# Fitting a nanobody to a MafI family immunity protein

The surface this nanobody covers is a mostly helical patch, mixing tyrosines and other hydrophobic side chains with acidic and polar groups. It belongs to a MafI family immunity protein from Pseudomonadota. All structures and binding effects here are computed, and none has been tested experimentally.

Target sequence: MDIKTKISRFGEGLKGRLEPSIIDYDLEYIGNNEIVLAFEMLCDHIANYNVKLRQDEYNQIICIVNELKLDLNERYQYINPERNP

Starting nanobody: DVQLVESGGGLVQPGGSLRLSCAASGFTDSRYASGWFRQAPGKEREFIGAIYGISGRTYYADSEQGRFTISRDNSKNTLYLQMNSLRPEDTAVYYCAKRRLFGMPLSRPEFYDYWGQGTLVTVSS

Backbone model:
């Protein structure tokens, strides 16, 4: 499964916990060849709206971070369900 | 070089209105969120609200909903804070700030990389 599909499916799974129009806006950046931006905006909206992720969803974020070769320092700690139950 | 310069502060009577401006320069793309904060004497810096650079979506602290409005003019690289129904407790130094989009809360000042020098707003009879 390519990275665009992984991010799209992850975003779609948040509908019901985050306003669908926000998710749809973020995912449109994939079509503009702005894959990293789409993912970063999704993560920002998860943090800003206090979306409670399941552990498997957070694991998907970590996999996407690694696949995109992004730095995993403190960047994603605020959406980790073990840190923000 | 990035720079943020606030302006528009001053003395205003209770119940009055004021529009603050934040001129931005040196930013190379629109992947920043911009925030307004204020700091009253003896208090910690308080989040007012923020706007995403690409989407234009706005977020406000609960205590400021309904009185303050964030807007922008991309052609002038300027961020605005419209403040209505001002009260003496709104007296503070008002700051604009910018941060990159990362999966971190917009309300935390430590996550903002760039700050203006501030503009003083005094609400008094």
């Amino acid at each position: 499964m390519d990275i665009k599909t992984k991010i799209s499916r992850f975003g779609e799974g948040l509908k019901g916990r985050l306003e669908p129009s926000i998710i749809d806006y973020d995912l449109e950046y994939i079509g503009n060849n702005e894959i990293v931006l789409a993912f970063e905006m999704l993560c920002d909206h998860i943090a800003n709206y206090n979306v409670k992720l399941r552990q498997d969803e957070y694991n998907q974020i970590i996999c996407i971070v690694n696949e995109l070769k992004l730095d995993l320092n403190e960047r994603y700690q605020y959406i980790n369900p073990e840190r923000n139950p | 070089d990035v720079q943020l310069v606030e302006s528009g502060g001053g003395l205003v009577q209770p119940g009055g209105s004021l529009r603050l401006s934040c001129a931005a320069s040196g930013f190379t793309d629109s992947r920043y969120a911009s925030g307004w904060f204020r700091q009253a004497p003896g208090k910690e810096r308080e989040f007012i609200g923020a706007i995403y650079g690409i989407s234009g979506r706005t977020y406000y602290a609960d205590s400021e909903q309904g009185r303050f409005t964030i807007s922008r003019d991309n052609s002038k690289n300027t961020l605005y804070l419209q403040m209505n129904s001002l009260r003496p407790e709104d007296t503070a130094v008002y700051y604009c700030a910018k941060r990159r989009l990362f999966g971190m809360p917009l309300s935390r000042p430590e996550f903002y990389d760039y700050w203006g020098q501030g503009t003083l707003v005094t609400v008094s009879s």

Numbering runs sequentially along each chain, not by an antibody scheme. Of the nanobody's three binding loops, CDR1 initially touches target L37, CDR2 lies across the helices, and CDR3 gathers around target D44. Each variant modifies the working design, the best nanobody so far.

## 1. What comes of Y to D at position 52 and R to A at position 57?

The variant scores below the starting design. Binder Y52 originally rests against target D44 and H45, and R57 against target I22; afterward, the nanobody cannot be placed reliably. An aspartate near D44 may be repelled, though the pair leaves the cause uncertain.

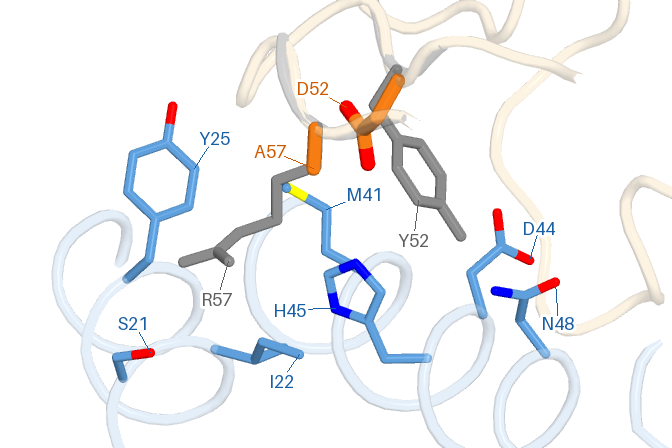
Y to D at 52 and R to A at 57 on the earlier pose, with old side chains gray, new ones orange, and target residues including I22, D44 and H45 blue. These views use one predicted model apiece and draw its polar contacts as dashes; the text goes by what most predictions agree on, which may be fewer bonds.

## 2. How about Y to W at position 59 and L to T at position 106?

This pair scores below the working design. Binder Y59 normally hydrogen-bonds to target H45, and both original residues touch target N48. With no dependable new pose, neither substitution can be singled out.

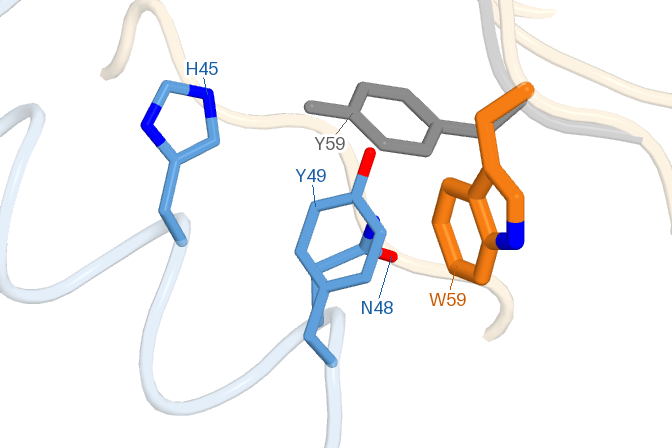
Y to W at 59, overlaid on the earlier pose beside target H45, N48 and Y49.

## 3. What about R to Y at position 99, L to K at 101 and P to M at 105?

Together they score below the working design. They replace a salt-bridging arginine and a leucine at target D44, plus a proline against target Y78. Losing the charge pair plausibly hurts, but the resulting arrangement is uncertain.

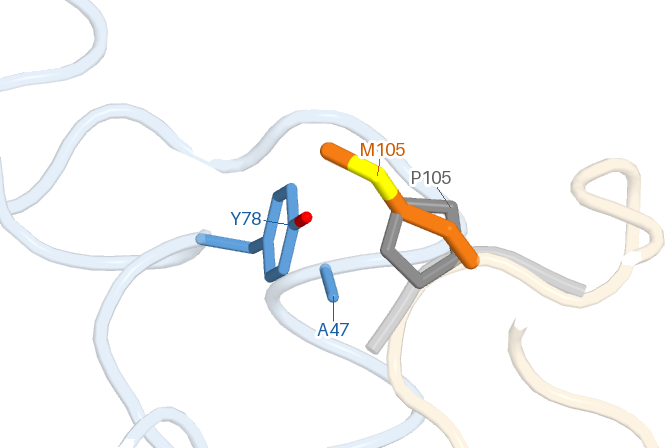
P to M at 105, overlaid on the earlier pose near target A47 and Y78.

## 4. What does P to N at position 105 do alone?

It scores below the working design, with no trustworthy pose. Proline offers target Y78 a compact nonpolar ring and restricts the loop's backbone. Asparagine does neither, and either loss could matter.

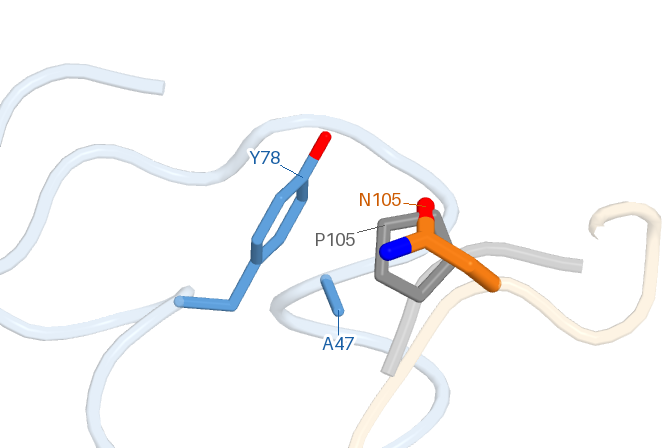
P to N at 105, with target A47 and Y78.

## 5. How does Y to T at position 59 fare?

It scores about level with the working design and is not kept. Tyrosine reaches target H45, N48 and Y49, whereas the shorter threonine makes no consistent contact. Even the hydrogen bond to H45 appears dispensable here.

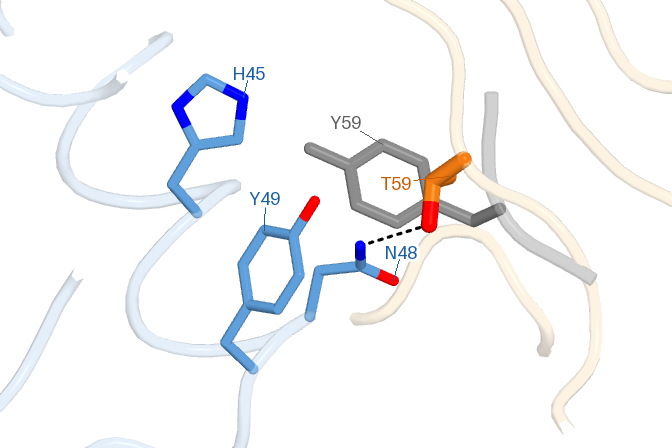
Y to T at 59, with target H45, N48 and Y49.

## 6. What follows from P to F at position 105?

The variant scores below the working design. Phenylalanine could in principle stack on proline's partner, target Y78, yet no convincing pose emerges. Hydrophobicity alone seems unable to replace proline's shape.

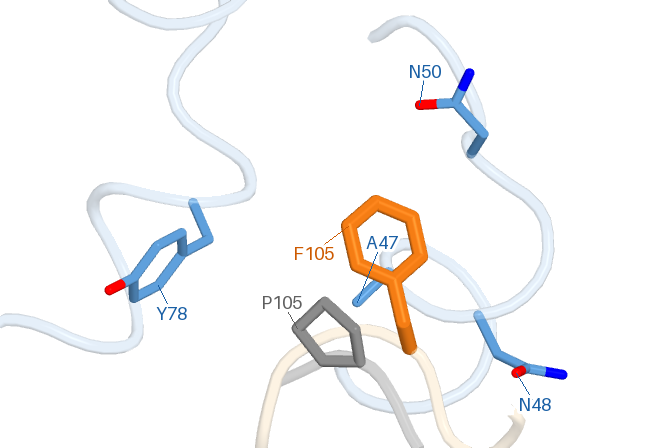
P to F at 105, near target A47, N48 and Y78.

## 7. What about R to Y at position 31, Y to M at 59 and P to Y at 105?

The trio scores below the working design. The original residues meet target L37, H45 and Y78, respectively, while the variant's placement is unclear. Given variants 4 and 6, losing proline is a likely contributor.

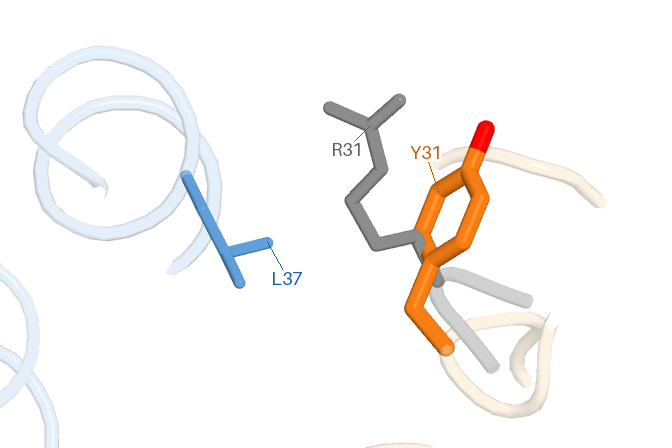
R to Y at 31, overlaid on the earlier pose beside target L37.

## 8. Where does R to G at position 57 land?

It scores roughly even with the working design, which keeps arginine. The contact with target I22 disappears, as do binder L101's packing and F102's backbone hydrogen bond at target D44. The contacts do not explain why this costs so little.

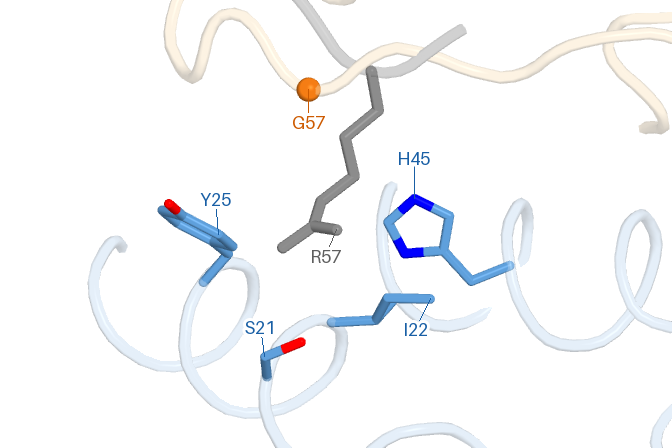
R to G at 57, near target I22, Y25 and H45.

## 9. What happens with Y to R at position 52 and F to T at position 111?

The result scores below the working design and lacks a reliable pose. Binder Y52 starts against target D44 and H45, while F111 has no regular partner. Arginine might complement D44's charge but sacrifices ring packing; the threonine could also disturb CDR3.

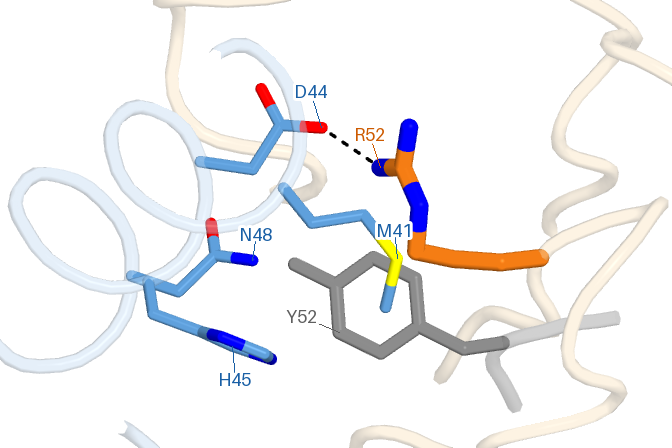
Y to R at 52, among target M41, D44, H45 and N48.

## 10. What is the effect of L to F at position 101?

It scores below the working design. Leucine fits against target D44, but with phenylalanine the complex is poorly defined. A larger, flatter side chain may crowd this spot.

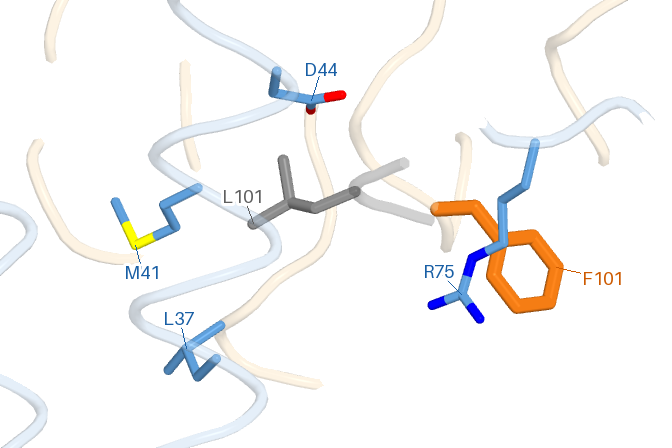
L to F at 101, overlaid on the earlier pose near target L37, M41 and D44.

## 11. How does G to E at position 103 turn out?

This variant scores below the working design, without a credible pose. Glycine's backbone hydrogen-bonds to target D44. Glutamate adds bulk and negative charge beside that acid, probably disrupting the close approach.

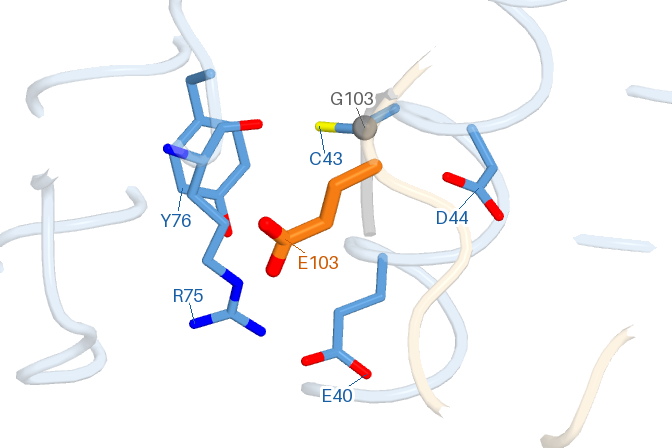
G to E at 103, overlaid on the earlier pose near target E40, D44 and R75.

## 12. What comes of S to N at position 107?

It scores above the working design and takes its place. Serine has no consistent target contact, and asparagine only grazes target N48. Elsewhere, binder S55 moves from target Y25 to Y29, and binder Y59 leaves target N48. These small changes offer no clear explanation.

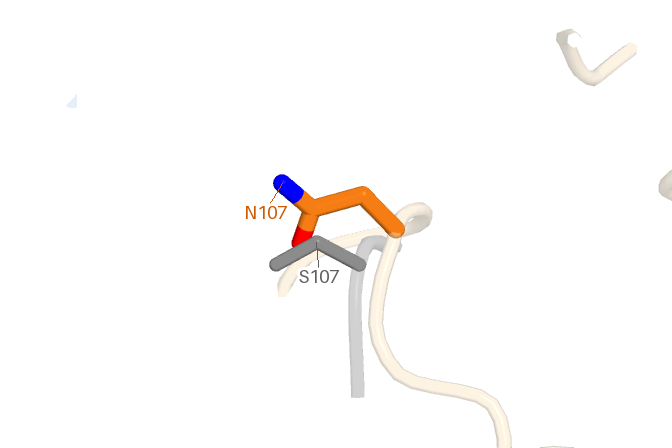
S to N at 107, with no target residue close enough to draw.

## 13. How about S to Y at position 55?

It scores below the new working design. Serine touches target Y29 and M41; tyrosine lies against target Y25 and Y29, with hydrogen bonds to Y29, through backbone, and N32. Binder Y52 and I54 gain contacts too, while Y59 loses its hold on target H45. The ring may force a less favorable fit despite the added contacts.

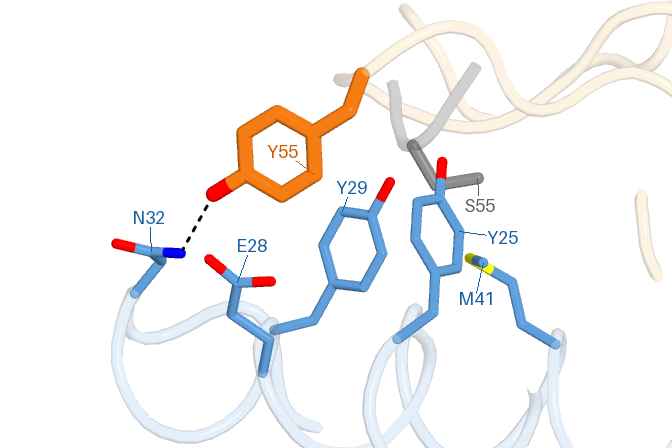
S to Y at 55, among target Y25, Y29, N32 and M41.

## 14. What does L to E at position 106 do?

It scores far below the working design. Leucine nestles against target N48 and forms a backbone hydrogen bond with it, whereas glutamate yields no dependable pose. Partly burying a charge near an already acidic surface is a plausible penalty.

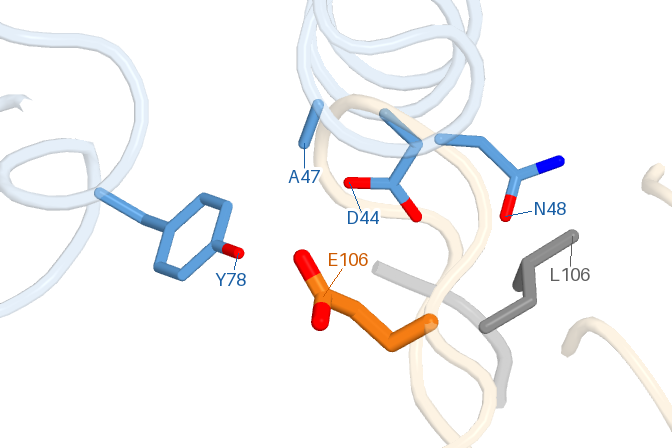
L to E at 106, overlaid on the earlier pose near target D44, N48 and Y78.

## 15. What about I to L at position 54, R to E at 99 and F to L at 102?

The combination scores far below the working design and cannot be positioned with confidence. Beforehand, binder I54 touches target Y29 and L37, R99 pairs with target D44, and F102 meets target D44, R75 and Y76. Reversing the charge opposite D44 is the obvious suspect, though it is not tested alone.

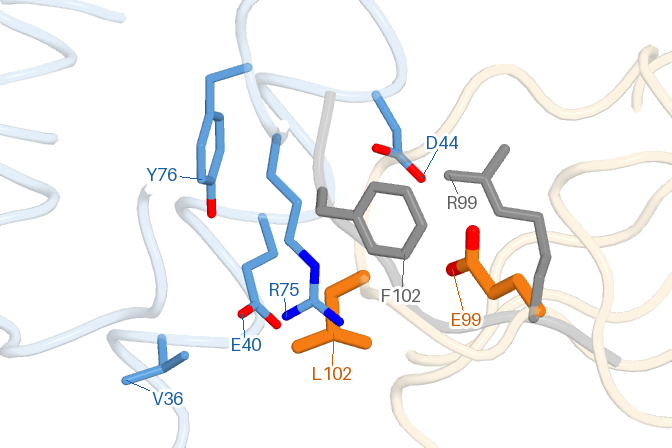
F to L at 102 and R to E at 99, overlaid on the earlier pose near target D44, R75 and Y76.

## 16. What follows from S to D at position 30, Y to H at 52 and S to D at 55?

This set scores above the working design, and all three carry forward. Binder D30, like the serine, has no steady partner. H52 keeps tyrosine's contacts with target M41 and D44 but not H45. D55 trades target Y29 for Y25 and hydrogen-bonds to target H45, a natural role for a carboxylate.

The pose shifts, breaking binder R31's salt bridge to target E40 and Y59's hydrogen bond to target H45. No single substitution can claim the gain.

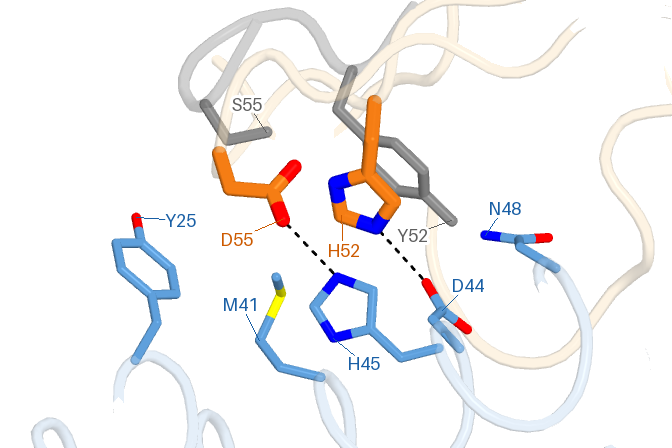
Y to H at 52 and S to D at 55 near target Y25, M41, D44 and H45, with the old binder laid onto the new pose.

## 17. How do H to R at position 52, F to Y at 102 and P to V at 105 fare?

They score far below the working design, leaving no reliable pose. The replaced histidine contacts target M41 and D44, the phenylalanine target L37, E40 and D44, and the proline target Y78. Arginine at 52 and loss of proline both echo earlier setbacks, but their effects are inseparable here.

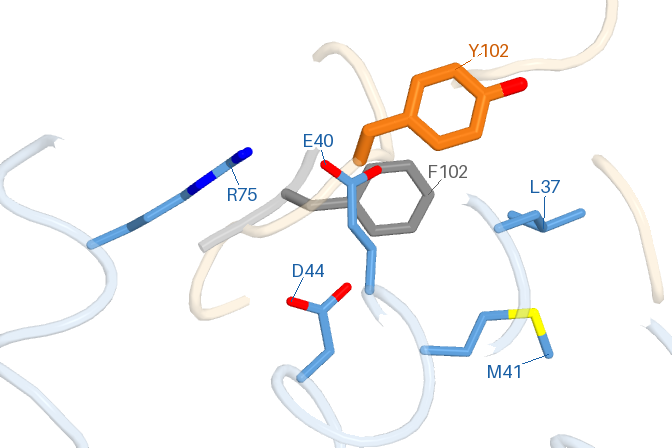
F to Y at 102, among target L37, E40, D44 and R75.

## 18. What happens with H to Y at position 52 and G to I at position 53?

The pair scores above the working design and is adopted. Like histidine, tyrosine presses against target M41 and D44 and hydrogen-bonds to D44. Neither residue at 53 consistently touches the target, although isoleucine may stiffen the loop.

As the pose shifts, binder R31 gains a salt bridge to target E34 and contact with L37. Binder D55 switches its hydrogen bond from target H45 to Y29, and both it and I54 leave target M41. Either substitution could be responsible.

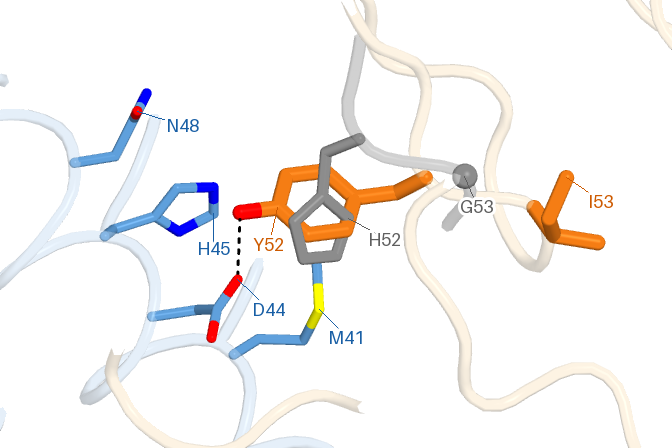
H to Y at 52 and G to I at 53, with target M41, D44, H45 and N48.

## What does this target want from a binder?

Variant 18 is the overall best, scoring far above the start with a moderately confident predicted interface. It carries S to D at positions 30 and 55, G to I at 53, and S to N at 107.

Final sequence: DVQLVESGGGLVQPGGSLRLSCAASGFTDDRYASGWFRQAPGKEREFIGAIYIIDGRTYYADSEQGRFTISRDNSKNTLYLQMNSLRPEDTAVYYCAKRRLFGMPLNRPEFYDYWGQGTLVTVSS

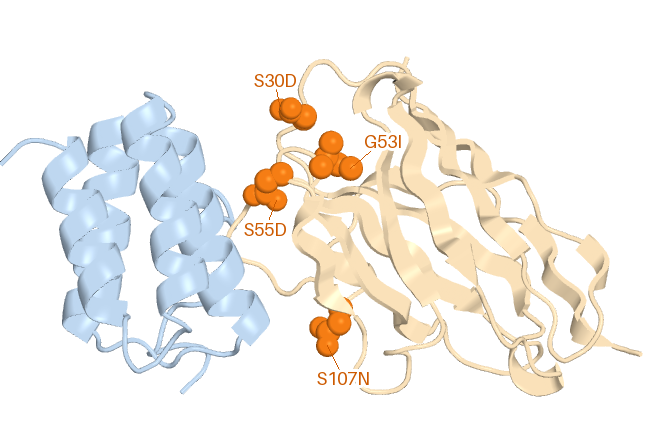
The final complex, with the target pale blue, the binder pale orange, and side chains that differ from the start as orange spheres.

The predictions favor a binder organized around target D44. On the nanobody, that means a positive R99 for the salt bridge, an aliphatic L101 alongside, and backbone hydrogen bonds from F102, G103 and M104. Next come a proline at 105 against target A47 and Y78, and a nonpolar leucine at 106 against target N48.

In CDR2, they favor a hydrogen-bonding ring at 52 and a short polar side chain at 55, with I54 covering target L37. Binder R57 and Y59 each tolerate a smaller replacement in the starting design. Every gain includes a substitution with little or no target contact, so positions bordering the interface also deserve attention.

The predictions disfavor replacing P105, putting glutamate at 103 or 106, and adding a bulky ring at 55 or 101. Charged residues at 52 and an acid at 99 also look unfavorable, although that evidence comes only from combined substitutions.